Scientist: The target is coenzyme PQQ synthesis protein D (PqqD) from an unclassified Paenibacillus: MEKRYHRHADTEIWETEGDFLIVHTLHQSITKLNEVGGYIWSLLDAPKTLEELVMELTKEYEITMDQGLNDVNVFLHDLSQYGLITTCTESLEVANN

The starting binder is a nanobody: QVQLQESGGGLVQAGGSLRLSCAASGRTSDIDSVGWFRQAPGKEREFVAAVKWYPEASYNADSVKGRFTISRDNAKNTVSLQMNSLKPEDTAVYYCAARIVGEAFGMEVTYWGQGTQVTVSS

Predicted structure:
């Protein structure tokens, strides 16, 4: 089963001085991210897998695929725990279910 | 998600005292610090005081040093701000804020309360 990640509908993003601020309108929270985090966030305007996100990240920044997979996975886990993204599980075998 | 609820605001005469409380609920185990900020009419929100969990430490803005004491009650998941020797310039809406630091990409999450009014009359 393949997880896909997408921005929560009740989030808005603001850019200031090289930092990114995600405002969650329902949770009364502001999340600060650096430039790379902001870039990943921009990709989550549509559902994406971990691998898709890391592949795009390696095109824009000098990171290895292995480093990207580890860091982005940790990042997505945090975003999910703080209610900033939603996850859905799609399987290539969904037709059997 | 963390929810914060302030209480203890009100009207007090100069030289008086107030004690503000901030109760945290929800996923509070990841909080690494809680602080108080204030905003007077026409001014930007400014830092007042904070307490950090690990290592445990407290911090005060210079303008309130010696007059305000921040303290933490782990059993009740509350942080209090004891405000003594209050001055008219302390008049503001006081906001509680809780911070969580994420693992990657410079992530910091801040949750805010709704604020409580403190008014100090001369």

Where do they meet?

Colleague: Every structure and binding outcome here is predicted from models, not measured. Numbering runs sequentially along each chain, without an antibody scheme. The binder's CDR3 pairs backbone to backbone with the target's strand from Q28 to L33 and reaches its neighboring helices. There, binder F105 lies against target V36, G37, I40, D71, V72 and F75, and hydrogen-bonds through its backbone to N34.

Scientist: The first round changes the binder's F to I at position 105 and G to E at 106. What happens?

Colleague: It comes out far behind in the prediction, with no reliable placement on the target. Isoleucine may fill the ring's space poorly, and glutamate adds charge near target L33, but their effects can't be separated. We keep the starting design.

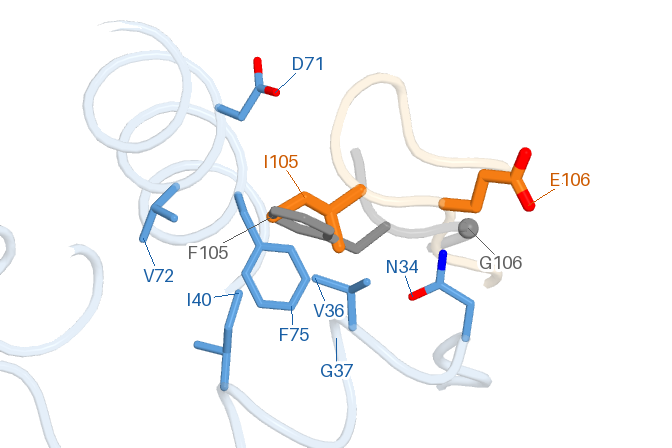
F to I at 105 and G to E at 106 near target N34 and F75, with old side chains gray, new ones orange and target residues blue. These views use one predicted model apiece and draw its polar contacts as dashes; the discussion ignores those that don't recur across predictions.

Scientist: What about E to D at 103, A to S at 104 and V to D at 109?

Colleague: That also lands far behind, without a dependable pose. Binder E103 touched target V74, and V109 rested on T31 and Y82. Putting charge on that partly hydrophobic surface is one plausible cost.

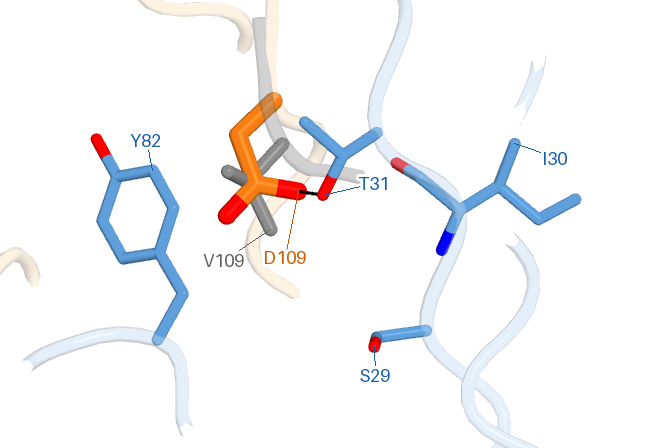
V to D at 109, beside target T31 and Y82.

Scientist: And E to R at 103 with F to Y at 105?

Colleague: This pair comes out ahead in the prediction and becomes the working design. Arginine adds a salt bridge to target D78, where glutamate had placed like charges together. Tyrosine keeps the phenylalanine's contacts. The charge reversal is the likelier explanation, though neither mutation appears alone.

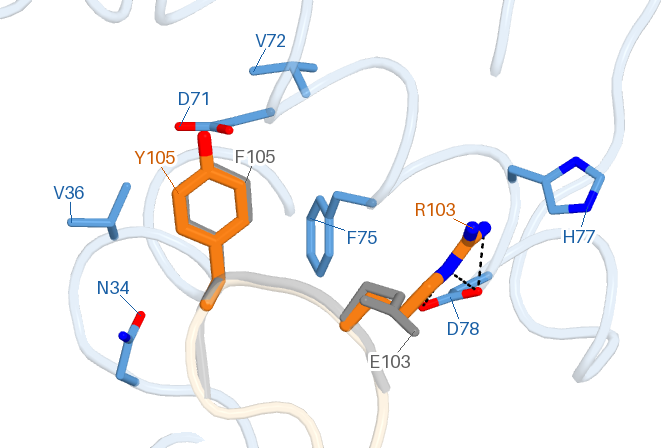
F to Y at 105 and E to R at 103, with target F75 and D78.

Scientist: Next, R to V at 27, Y to I at 105 and V to I at 109?

Colleague: The prediction puts it far behind, and no pose is trustworthy. It removes both the CDR1 arginine that hydrogen-bonded to target Q81 and the ring at 105, so either loss could matter.

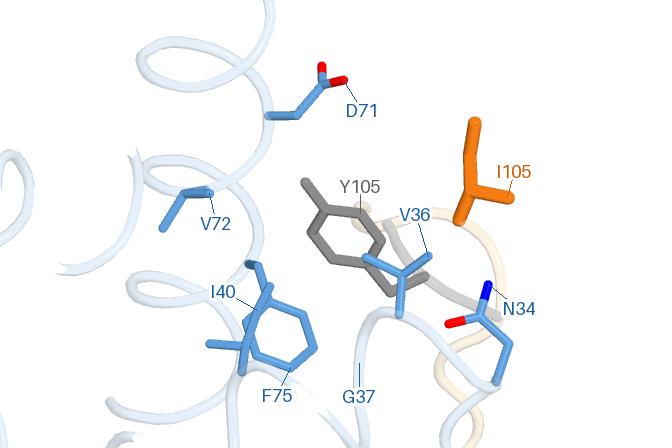
Y to I at 105, among target V36, I40 and F75.

Scientist: How about Y to K at 105 and V to W at 109?

Colleague: Far behind, with the placement uncertain. Lysine would bring charge into a largely hydrophobic pocket, while tryptophan might crowd target T31 and Y82.

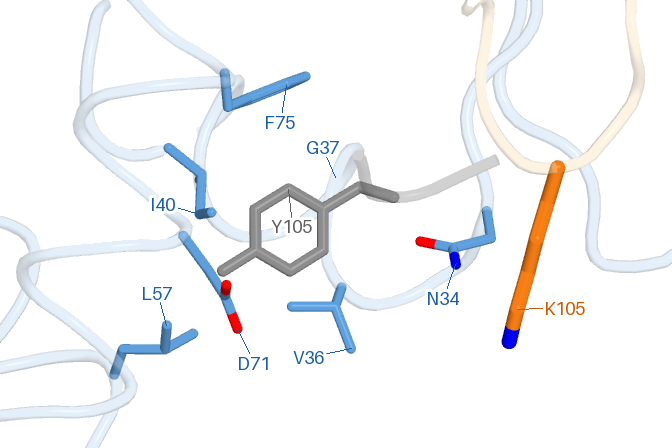
Y to K at 105, laid onto the earlier pose near target I40 and F75.

Scientist: What does G to V at 106 do alone?

Colleague: It comes out ahead in the prediction, and we carry it forward. Glycine only grazed the target, whereas valine nestles against L33, F75 and Y82, apparently filling a hydrophobic gap. Its neighbors adjust: binder M107 leaves F75 and gains a backbone hydrogen bond to target K32, while I100 eases off Y82 and R103 loses its backbone bond to D78.

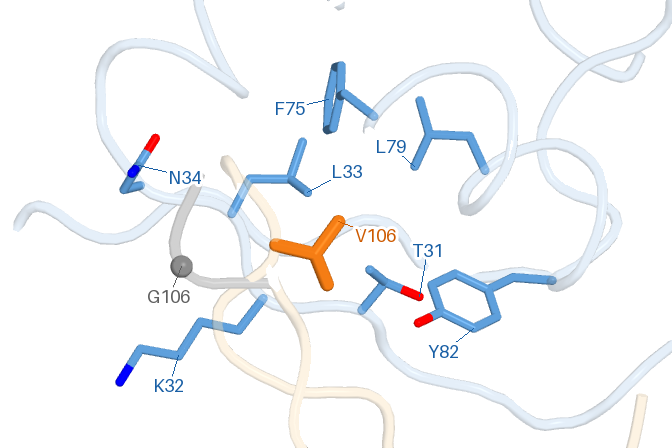
G to V at 106, with target L33, F75 and Y82.

Scientist: Then R to P at 27 with Y to V at 105?

Colleague: That falls far behind, with no convincing pose. Proline cannot replace arginine's hydrogen bond to target Q81, and valine probably spans too little of the tyrosine's pocket.

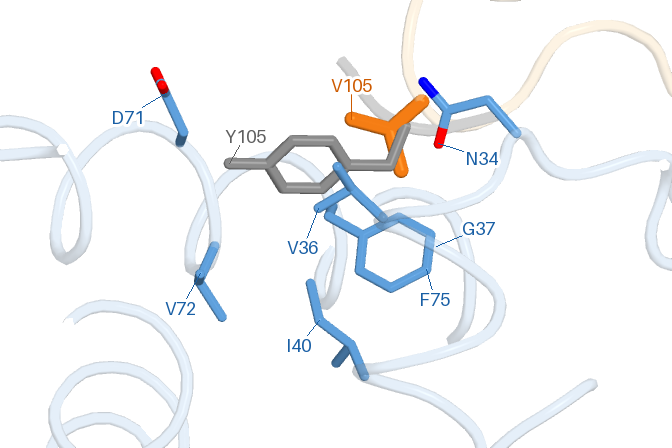
Y to V at 105, near target V36, I40 and F75.

Scientist: Suppose we take I to L at 100, V to F at 106 and Y to M at 111?

Colleague: The variant comes out far behind in the prediction and cannot be placed reliably. Phenylalanine may be too large for the gap valine filled, although binder Y111, which lay against target S29, changes too.

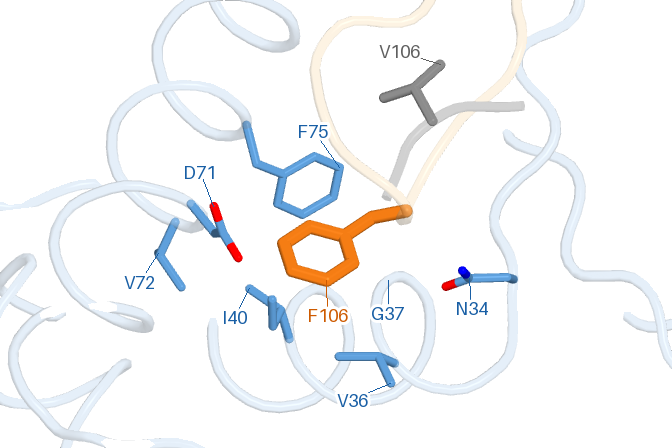
V to F at 106, with target N34, V36 and F75.

Scientist: And just Y to S at 105?

Colleague: Far behind, again without a credible pose. This time the cost belongs to one position. Serine retains a hydroxyl but no ring, suggesting that the ring's broad hydrophobic surface anchors the loop.

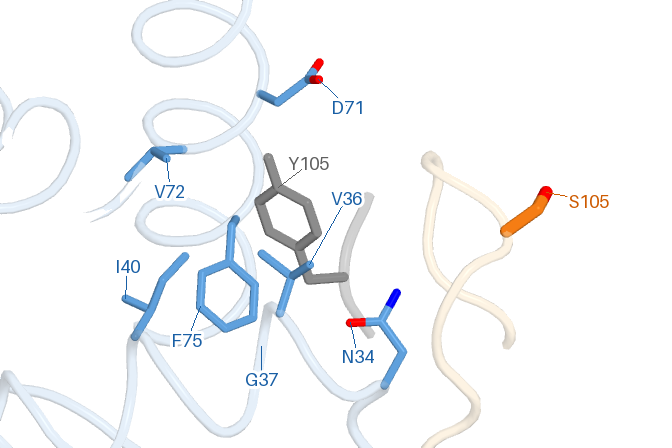
Y to S at 105, laid onto the earlier pose beside target V36 and F75.

Scientist: What of A to V at 104 and M to E at 107?

Colleague: Together they come out ahead in the prediction, giving a new working design. Valine settles against target D71 and V74, which alanine only brushed. Glutamate keeps methionine's backbone bond and adds a salt bridge to target K32. Either gain could offset binder R103's lost packing against V74 and D78.

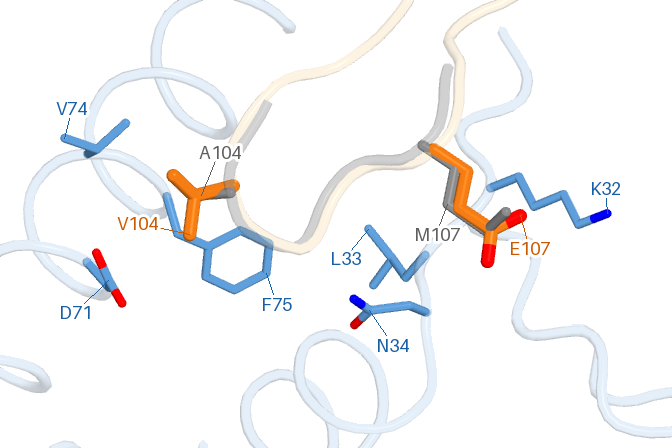
M to E at 107 and A to V at 104, with target K32, D71 and V74.

Scientist: Now the binder's S to G at 29 and I to F at 31 in CDR1, plus P to G at 55 in CDR2?

Colleague: The prediction places this ahead, so all three stay. None touches the target consistently, before or after, and binder Q1 loses a contact with target Y82. The contacts don't explain the gain.

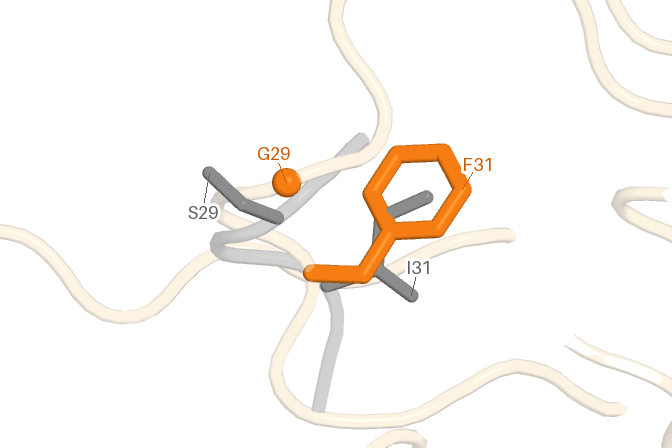
S to G at 29 and I to F at 31, with no target residue close enough to draw.

Scientist: How does R to A at 103 with E to M at 107 fare?

Colleague: It comes out behind. The salt bridges to target D78 and K32 both disappear, though methionine preserves the packing and backbone bond. That suggests charge pairing helps, without showing which bridge matters more.

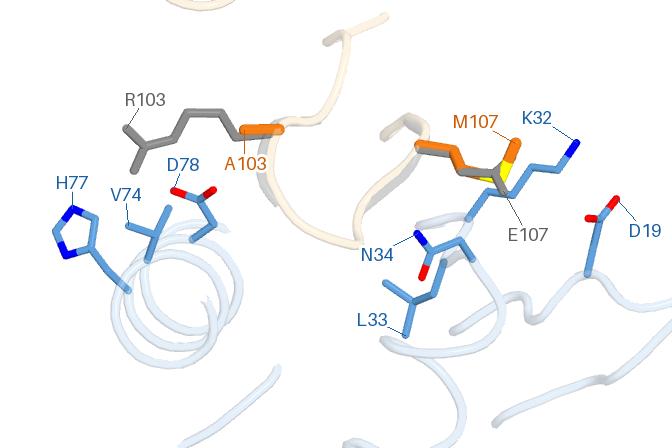
E to M at 107 and R to A at 103, near target K32 and D78.

Scientist: What about R to V at 27, Y to I at 105 and Y to S at 111?

Colleague: It finishes far behind in the prediction. Isoleucine keeps the backbone bond to target N34, but of the pocket residues it reaches only F75. The hydrogen bond to Q81 goes, serine scarcely meets target S29, and binder V104 leaves D71 and V74. New contacts from binder V104 and W112 apparently don't compensate.

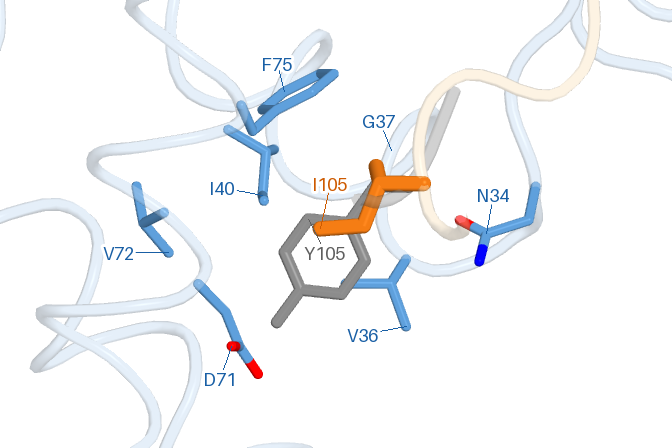
Y to I at 105, with target N34, I40 and F75.

Scientist: And V to L at 109 with T to L at 110?

Colleague: Behind the working design. Binder 109 still lies against target T31 and Y82, and 110 keeps its backbone bond to I30, so the contacts offer no explanation. Valine and threonine branch near the backbone and favor strands, which leucine may support less well.

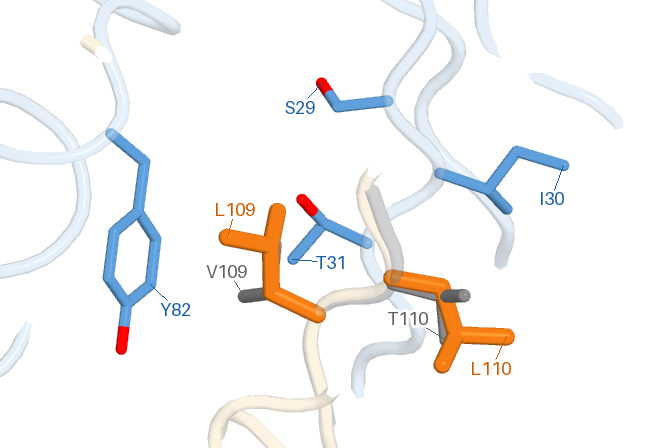
V to L at 109 and T to L at 110, along target I30, T31 and Y82.

Scientist: Next, I to A at 100, E to D at 107 and V to I at 109?

Colleague: This comes out behind in the prediction. Aspartate keeps the charge but loses the salt bridge to target K32 and the contact with L33, probably because it is shorter. Alanine gives up a faint touch on Y82, and isoleucine matches valine's contacts. None is isolated.

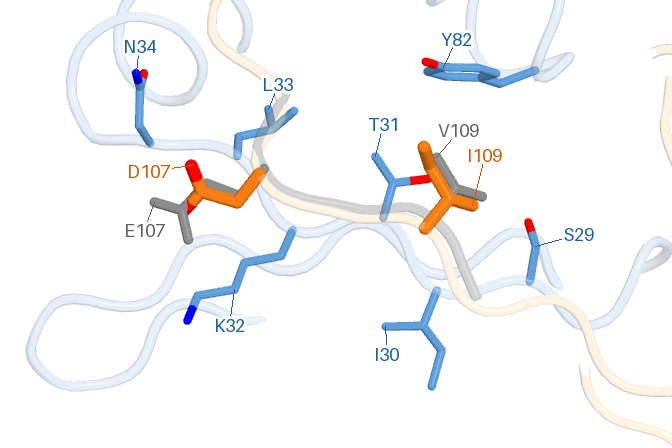
E to D at 107 and V to I at 109, with target K32, L33 and Y82.

Scientist: What happens with Y to P at 105?

Colleague: It drops far behind. The binder adopts a different pose, with proline out of the pocket and merely grazing target D45. Proline lacks both an aromatic ring and a backbone NH, and it restricts the loop's shape, any of which could contribute.

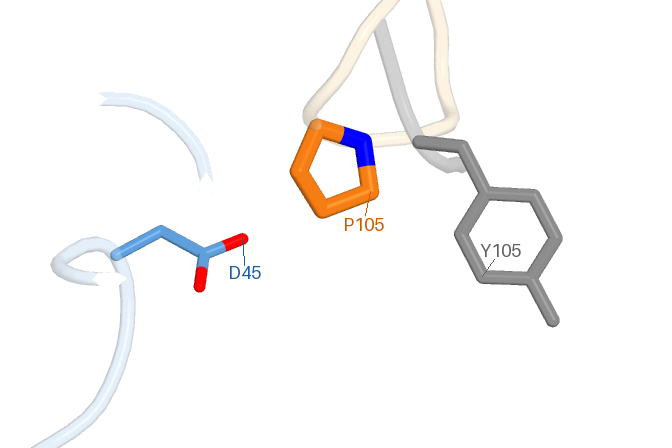
Y to P at 105, with the old binder laid onto the new pose near target D45.

Scientist: Which design is best overall?

Colleague: The working design from round eleven, which comes out far ahead of the start in the prediction, with a confidently modeled interface. It carries G29, F31, G55, R103, V104, Y105, V106 and E107: QVQLQESGGGLVQAGGSLRLSCAASGRTGDFDSVGWFRQAPGKEREFVAAVKWYGEASYNADSVKGRFTISRDNAKNTVSLQMNSLKPEDTAVYYCAARIVGRVYVEEVTYWGQGTQVTVSS

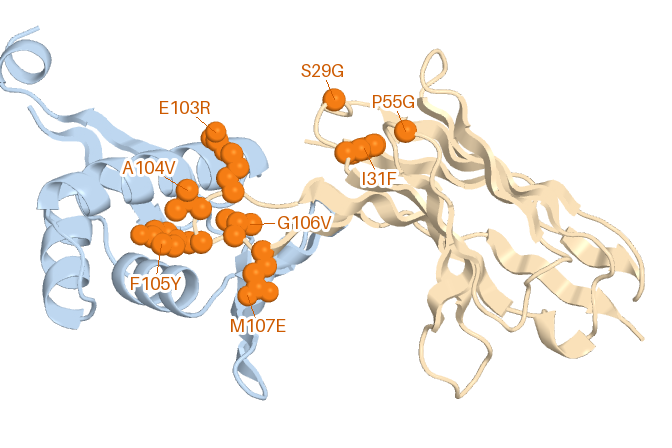
The final complex, with the target pale blue, the binder pale orange and the changed side chains as orange spheres.

Scientist: So what does this target want from a binder?

Colleague: The predictions favor a CDR3 that pairs with the target's strand and sets an aromatic ring, tyrosine or phenylalanine at 105, into the pocket around target V36, I40, V72 and F75. Beside it they favor a compact hydrophobic valine at 106, against L33, F75 and Y82.

With less certainty, because these mutations came in groups, they favor valine at 104, arginine at 103 facing target D78, and glutamate at 107, long enough to reach K32. They also support keeping binder R27, V109, T110 and Y111.

Above all, they argue against losing the ring at 105. Charge or large rings at 106 and 109, and removing or shortening the salt-bridging side chains, also look unfavorable, though those mutations never appear alone.